Nanobody variants against the corrinoid adenosyltransferase MMAB

The target was the eukaryotic corrinoid adenosyltransferase MMAB, an enzyme that helps convert vitamin B12 into its coenzyme form. The site was a largely helical surface of mixed charged and nonpolar side chains, bordered by a hydrophobic loop. All structures and binding effects described here were computed, and none was measured.

Target sequence: MGHGFSSTFTGERRSKDDQVFEALGTTDELSSAIGLASELSSESGHIFAEQLHKVQCMLQDVGANIATPISSAREAHLKRTSFTEKPVLELEQWIDKYTEQLPPLTAFILPSGGKSSAALHFSRAVCRRAERCVVPIVQAGEADPNVAKYLNRLSDYLFVLARYAAMKEGKEEKIYTRSEP

Starting nanobody sequence: EVQLVESGGGLVQPGGSLRLSCAASGFLFDVYNMSWVRQAPGKGLEWIGRIISTSRTHYNPSLKSLVTISRDNSKNTLYLQMNSLRAEDTATYYCAKDGGYGGPGLLAIRALDYWGQGTTVTVSS

Co-folded model of the target and the binder:
């Protein structure tokens, strides 16, 4: 129980079971997954790699915010690591843009639809896990709620983008079929 | 602990209007998407719609003209406005915490991870 203390960004010792370190690791994993999806998407000629790069940059800012506990950080550090609502609103604009270009979704799709789409779906799943890791930190008042909002909306962005990628490549998305009564 | 408590149900005449409320606590209400679902007696679940954290809404196409979903993040309250009610709208209405998966409207129910106990609306003359 006493093991697991490590220094946060502000130097405060916290339990190793503290969700901060799990959240930072998962955010790094998410950035890596998005990087892979970006490389595969570029090979297929997709131009949305610029948006994915911005997302990776925003994930660094998410990490900086959660690594700067509000209860123990100096005011100057809190200002340098602040996270506003602007990136969340930008995701909404991107979601709308791609959604307008997609046919209505009428069935439950499985992660599929080519390498770009599949990698974006993998990134979406990692994003959902990252959100689960960050929420307890926000609930405790130690990180800005906007980082949790960002991760929540990012998973929907990745979903819509995965559908877009499959459509632009002419790839069929596999559909869930219930096998038994 | 997560709590979702619906209210505002009751008896209403055909053609009437009703506003349901859902009081939320125990989670970061303003971060999460929220959904309304209904179940008519002896029928399956029917997803009504969702509202995301930025207050944008998505509706079941068959119900879009009949309902409006809104939220007040300062009061942790979700609302469902229903107009021009008919007998077929008799149901138990549930609010639910939406898990954030962007699946299809009717299949969105599989993404709902916590539900209230429901409030009953009866539309009859």
């Amino acid at each position: 129980m006493g093991h697991g203390f490590s220094s946060t960004f502000t130097g405060e010792r916290r339990s190793k079971d503290d969700q901060v370190f799990e959240a930072l690791g998962t955010t790094d994993e998410l950035s890596s997954a998005i990087g892979l999806a970006s490389e595969l998407s570029s090979e297929s000629g997709h131009i949305f790699a610029e948006q994915l790069h911005k997302v990776q940059c925003m994930l660094q800012d998410v990490g900086a915010n959660i690594a700067t506990p509000i209860s123990s950080a100096r005011e100057a550090h809190l200002k340098r690591t602040s996270f506003t609502e602007k990136p969340v609103l930008e995701l909404e604009q991107w979601i709308d843009k791609y959604t307008e270009q997609l046919p209505p979704l009428t069935a439950f799709i499985l992660p599929s639809g080519g390498k770009s789409s599949a990698a974006l779906h993998f990134s979406r799943a990692v994003c959902r896990r990252a959100e689960r890791c960050v929420v307890p930190i926000v609930q405790a008042g130690e990180a800005d709620p906007n980082v949790a909002k960002y991760l929540n909306r990012l998973s929907d962005y990745l979903f819509v983008l995965a559908r877009y990628a499959a459509m632009k490549e002419g790839k069929e998305e596999k559909i869930y079929t219930r096998s038994e009564p | 602990e997560v709590q979702l408590v619906e209210s505002g149900g009751g008896l209403v005449q055909p053609g009437g209007s009703l506003r349901l409320s859902c009081a939320a606590s125990g989670f970061l209400f303003d971060v999460y998407n929220m959904s309304w679902v209904r179940q008519a007696p002896g029928k399956g679940l029917e997803w009504i719609g969702r509202i995301i954290s930025t207050s944008r809404t998505h509706y079941n196409p068959s119900l879009k003209s009949l309902v409006t979903i809104s939220r007040d993040n300062s009061k942790n309250t979700l609302y469902l406005q229903m107009n021009s009610l008919r007998a077929e709208d008799t149901a138990t209405y549930y609010c639910a915490k939406d898990g954030g998966y962007g699946g299809p409207g009717l299949l969105a129910i599989r993404a709902l991870d916590y539900w209230g106990q429901g409030t009953t609306v009866t539309v009859s003359s």

Numbering is sequential along each chain and follows no antibody scheme. In the starting binder, CDR1 lay against target V138, Q139, A148 and K149, and CDR2 met target E92, D96 and R153. CDR3 reached target R124, R128, F159 and the loop from L105 to F108. Each round edited the best design so far, called the reference, and was judged against it.

Round 1 made the edit I52T in CDR2, where the isoleucine rested against target R153. Predicted binding improved, and the variant became the reference. The threonine kept that contact, although binder Y101 lost its packing with target F159. A smaller, polar side chain probably suited the charged surroundings better.

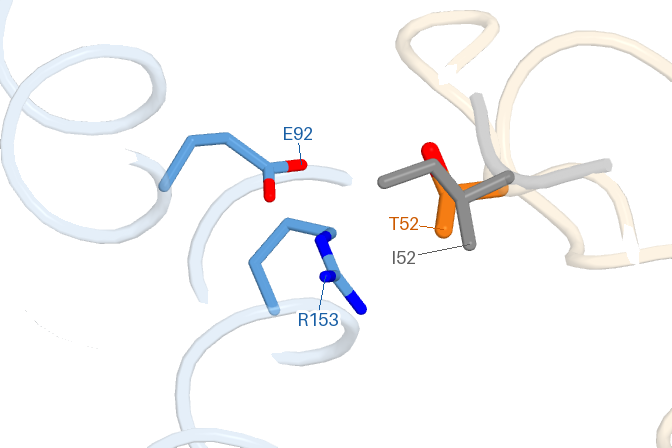
Binder edit I52T near target E92 and R153, with the old side chain in gray, the new one in orange and target residues in blue. Dashes in these pictures mark polar contacts in a single prediction; only those that persist from model to model count as bonds in the text.

Round 2 tested F27Y in CDR1, at a phenylalanine that only grazed target Q139. Predicted binding was essentially unchanged, and the reference was kept. The tyrosine made the same marginal contact, suggesting that its hydroxyl found no useful partner.

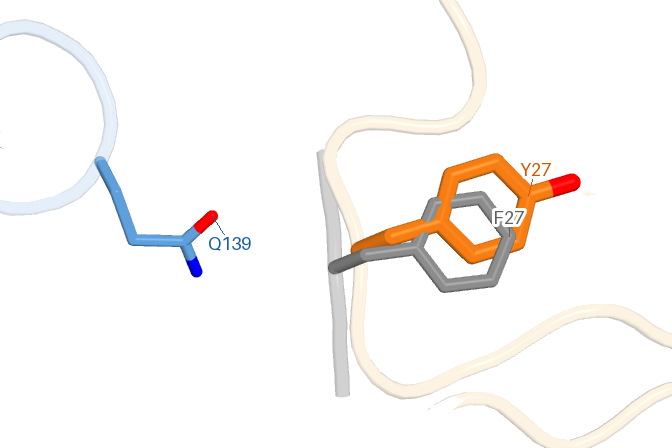
Binder edit F27Y beside target Q139.

In round 3, N33H replaced a CDR1 asparagine in light contact with target N152, R153 and D156. There was no clear predicted gain or loss. In a shifted pose, the histidine packed against R153 and hydrogen-bonded to D156. These contacts may have been offset elsewhere, since binder R50 lost its salt bridge to target D156 and binder T52 came away from target R153.

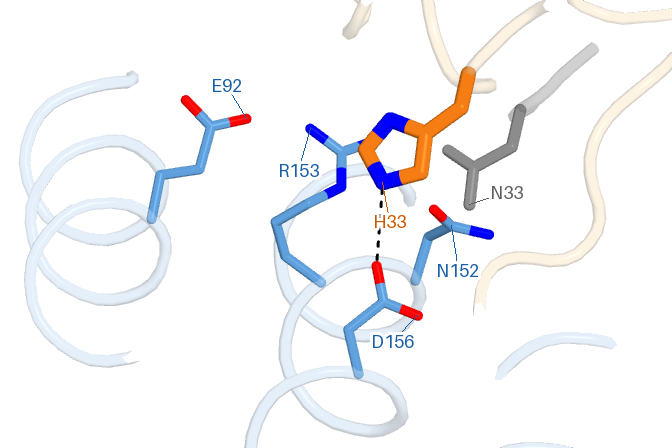
Binder edit N33H with target E92, N152, R153 and D156.

Round 4 combined N33W, at the same asparagine, with R110I, at a CDR3 arginine that brushed target F108. The predicted loss was large. No reliable pose emerged, so new contacts could not be assigned. Tryptophan may have been too bulky for a space that accepted histidine, but its effect could not be separated from removal of the arginine.

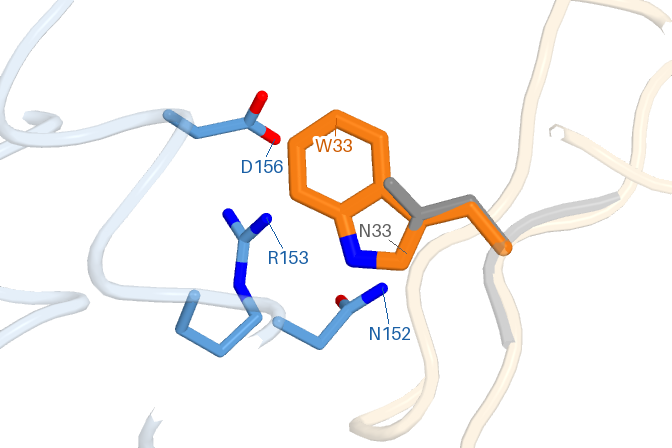
Binder edit N33W near target N152, R153 and D156, with the variant superimposed on the earlier design's pose.

Round 5 introduced V31Q in CDR1, where the valine sat against target A148 and K149. This edit was predicted to diminish binding sharply, and the binder could not be placed with confidence. A compact nonpolar group probably fitted the alanine and the hydrocarbon stem of the lysine much better than a longer, polar glutamine did.

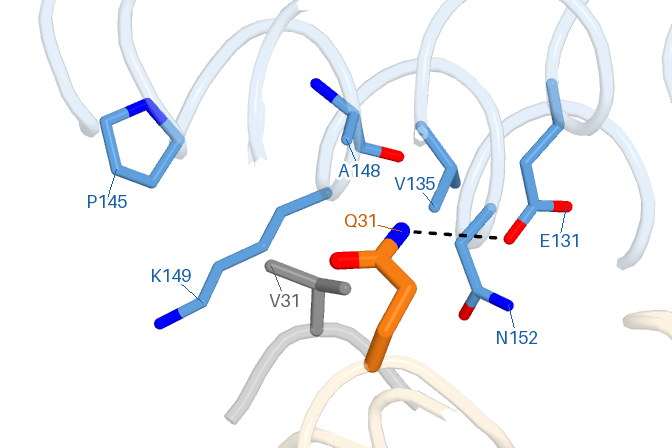
Binder edit V31Q among target residues including P145, A148, K149 and N152.

Round 6 applied F27N to the phenylalanine at the fringe of target Q139. Predicted binding was reduced. Yet the asparagine hydrogen-bonded to the Q139 backbone, and binder L28, N33 and S53 gained contacts with target V135, N152 and K149, respectively. The contacts did not explain the loss. Because tyrosine was tolerated, an aromatic ring here may have supported the shape of CDR1.

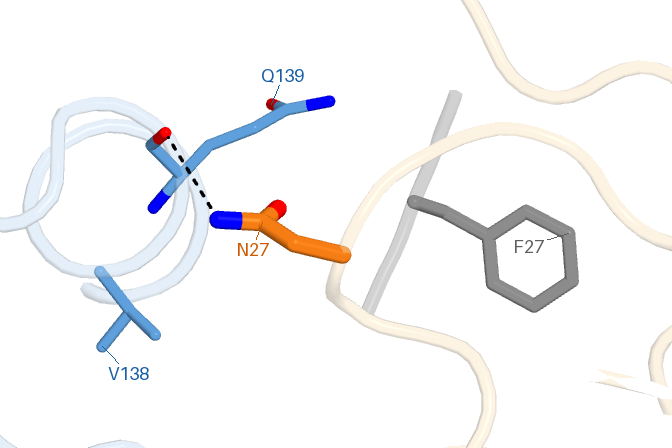
Binder edit F27N near target V138 and Q139, with the old binder superimposed on the new pose.

The edit in round 7, Y32I, replaced a CDR1 tyrosine that leaned on target V135. The result was a predicted loss. The isoleucine left V135 and only skimmed target E131 and N152, while binder R56 gained a salt bridge to target E92. The shorter, branched side chain apparently lacked the reach of the ring.

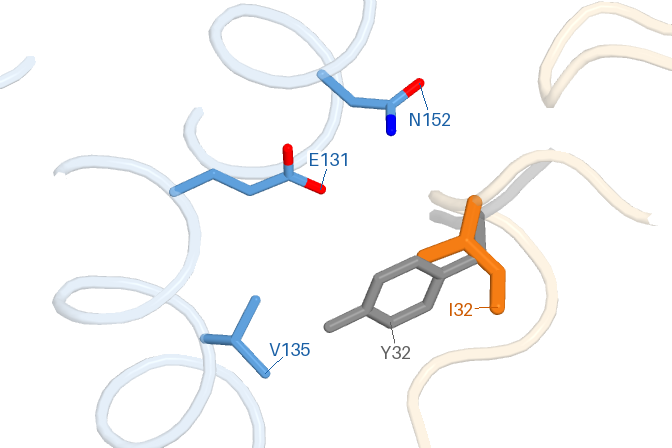
Binder edit Y32I with target E131, V135 and N152.

Round 8 tested R56N at a CDR2 arginine that formed a salt bridge with target D96. Predicted binding stayed about level, and the edit was not retained. The asparagine hydrogen-bonded to D96, and binder T52, T54 and Y101 picked up contacts with target E92, L89 and F159, respectively. Together these may have made up for the missing charge pair.

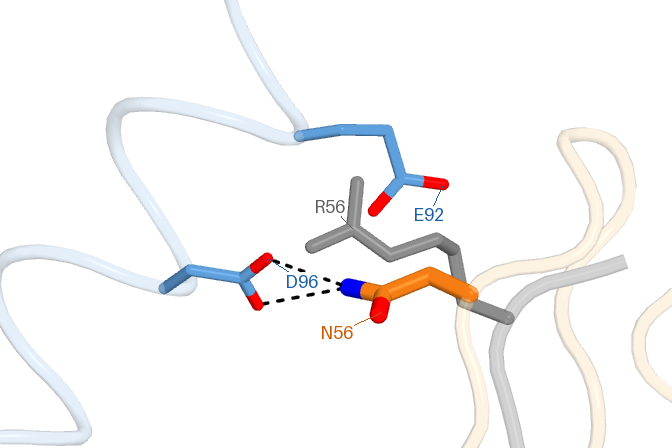
Binder edit R56N beside target E92 and D96.

In round 9, G102Q added a side chain to a CDR3 glycine with no consistent target contact. The edit was neutral for predicted binding. The glutamine lay against target F108, and binder T52, T54 and Y101 gained contacts with target E92, L89 and D156, respectively. The cost of holding a flexible, polar side chain against a nonpolar surface may have cancelled any benefit.

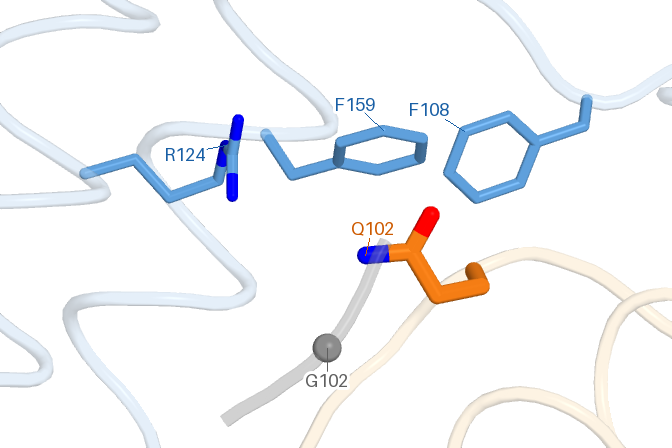
Binder edit G102Q near target F108, R124 and F159, with the old binder overlaid on the new pose.

Round 10 made the edit G100K at a CDR3 glycine whose backbone hydrogen-bonded to target R128. Predicted binding fell. The hydrogen bond survived, and binder T54 gained packing with target L89, so the contacts offered no direct explanation. A side chain may have strained the loop, or the positive charge may have been unfavorable near R128.

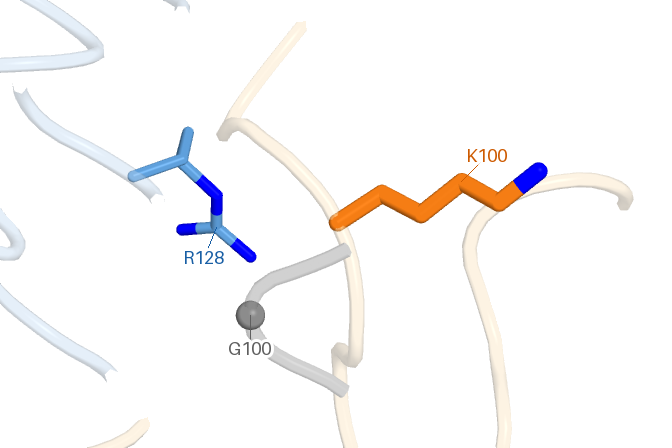
Binder edit G100K beside target R128, with the old binder overlaid on the new pose.

Round 11 examined Y32R, again at the tyrosine resting on target V135. It was predicted to diminish binding. The arginine made only glancing contact with target E131, although binder Y101 gained a backbone hydrogen bond to target D156 and packing with target F159. As with isoleucine, loss of the ring against V135 was the likely cause.

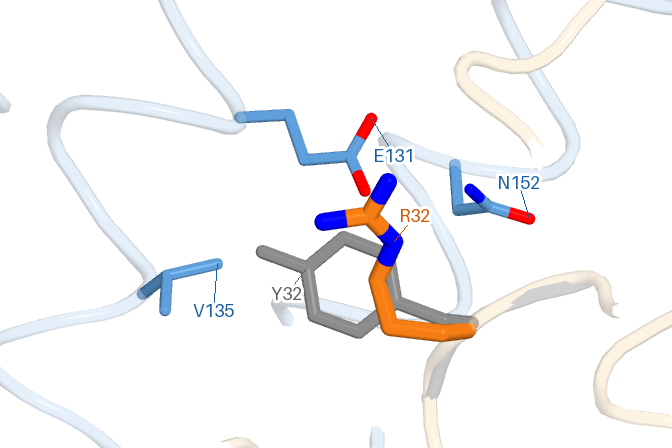
Binder edit Y32R with target E131, V135 and N152.

Round 12 paired Y32E with G102I, changing both the tyrosine on target V135 and the glycine that lacked a steady partner. Predicted binding was reduced. The glutamate sat close to the similarly charged target E131, while the isoleucine met target F108 and binder Y101 met target L105. Repulsion and lost aromatic packing were plausible causes, though neither edit was tested alone.

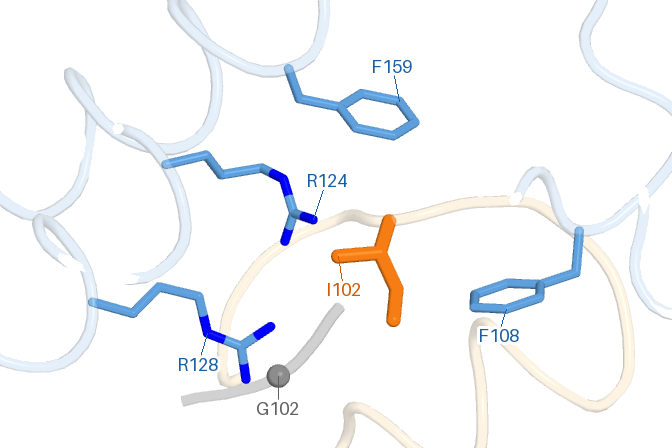
Binder edit G102I near target F108, R124, R128 and F159, with the old binder placed on the new pose.

Round 13 joined Y32R to G100W, altering the residues that contacted target V135 and R128, respectively. The pair gave a predicted loss. The arginine now formed a salt bridge with target E131, and binder S53 and R56 gained polar contacts, but the tryptophan had no stable partner and its backbone bond to R128 was gone. The added contacts seemingly could not replace what the tyrosine and glycine had provided.

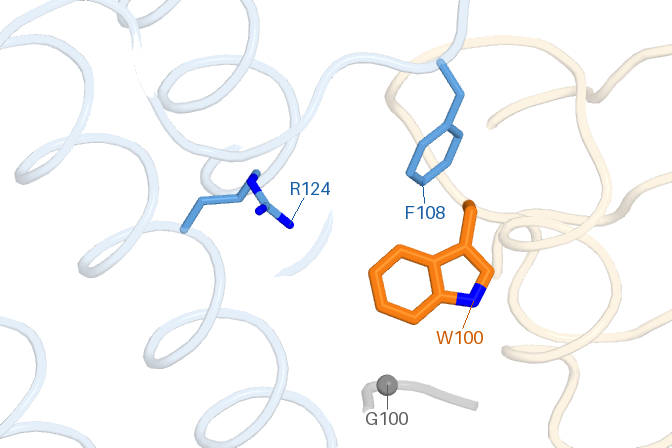
Binder edit G100W near target F108 and R124, with the old binder placed on the new pose.

In round 14, P104I replaced a CDR3 proline that lightly touched target F108 in the reference. Predicted binding was about the same. The pose shifted, and the isoleucine packed against the target's own P104 and formed a hydrogen bond between its backbone and that of target L105. Binder T52 and T54 gained contacts with target E92 and L89, respectively, but binder R50 lost its salt bridge to target D156, suggesting an even trade.

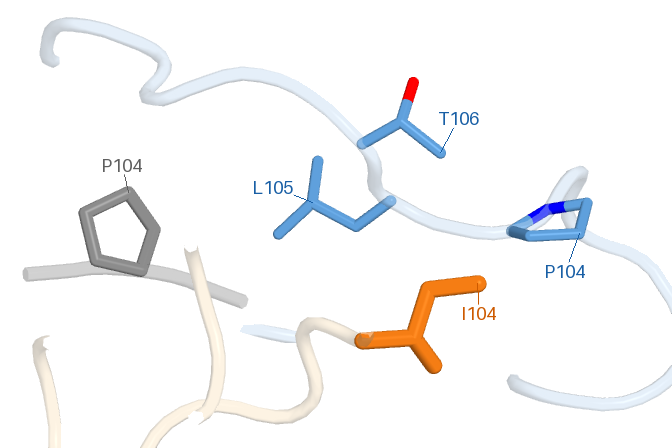
Binder edit P104I with target P104, L105 and T106, with the old binder superimposed on the new pose.

Round 15 combined D30E and N33S in CDR1. The aspartate had scarcely reached target K149, and the asparagine had grazed target N152, R153 and D156. The predicted gain was large, and this variant became the reference. In a shifted pose, the glutamate packed against target P145 and K149 and formed a salt bridge with the lysine, while the serine kept only faint contact with R153. Binder T52 hydrogen-bonded to target E92, and binder S53 and T54 settled against target K149 and E85, respectively. The longer acid probably reached the lysine more easily, and the smaller serine may have let CDR2 settle, but neither edit could be credited alone.

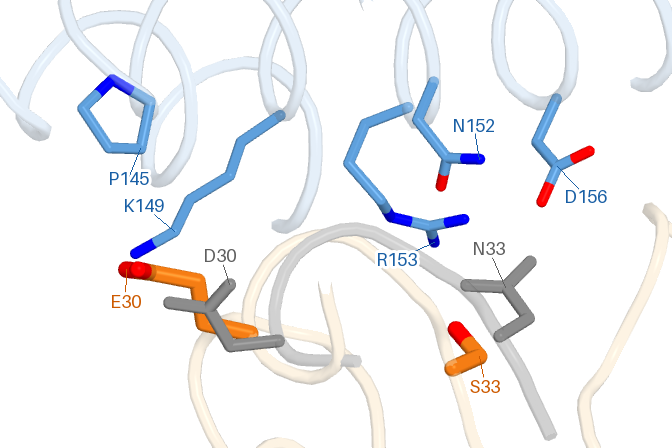
Binder edits D30E and N33S with target P145, K149, N152, R153 and D156.

Round 16 introduced G102Y at the CDR3 glycine, which now brushed target L105. The edit was predicted to boost binding and was carried forward. The tyrosine packed against target F159, a contact that binder Y101 had regained by then and now gave up. An aromatic ring on F159 may have been more useful than the glutamine or isoleucine on target F108, although those were tested on an earlier reference.

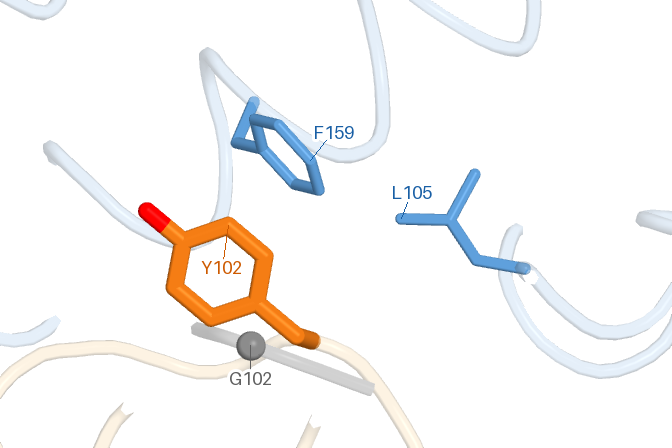
Binder edit G102Y beside target L105 and F159.

The best design overall carried D30E, N33S, I52T and G102Y. Its predicted binding was greatly improved over the start, and its interface was modelled with confidence.

Final nanobody sequence: EVQLVESGGGLVQPGGSLRLSCAASGFLFEVYSMSWVRQAPGKGLEWIGRITSTSRTHYNPSLKSLVTISRDNSKNTLYLQMNSLRAEDTATYYCAKDGGYYGPGLLAIRALDYWGQGTTVTVSS

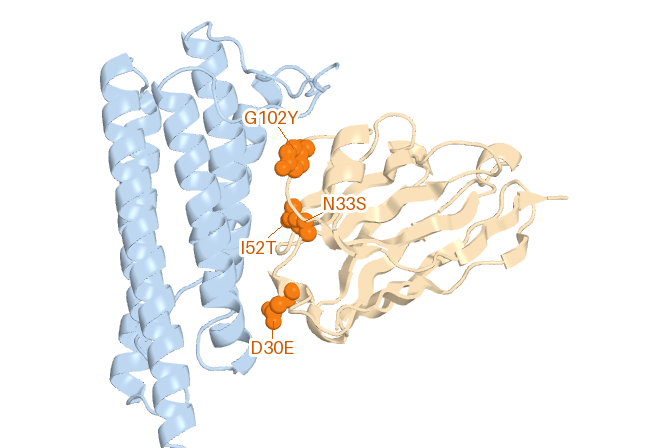
The whole final complex, with the target in pale blue, the binder in pale orange and side chains that differ from the start as orange spheres.

In CDR1, the predictions favored nonpolar packing by binder L28 on target V138 and Q139, a compact V31 against target A148 and K149, and aromatic rings at binder positions 27 and 32. They also favored a glutamate at position 30, within reach of target K149, together with a small serine at 33. In CDR2, the preferred design used threonines at 52 and 54 to hydrogen-bond to target E92, and R56 and H58 to engage target D96, although asparagine served about as well at 56. In CDR3, it kept glycines at 99 and 100 near target R128, set Y101 against target I95, T99 and D156, and placed Y102 on target F159. Binder L107 and R110 covered the target loop around F108.

The predictions disfavored glutamine at binder position 31, removal of the ring at 27 or 32, long side chains at 100, and the combination of N33W with R110I. Extra hydrogen bonds or salt bridges did not rescue predicted binding when one of those rings had been given up.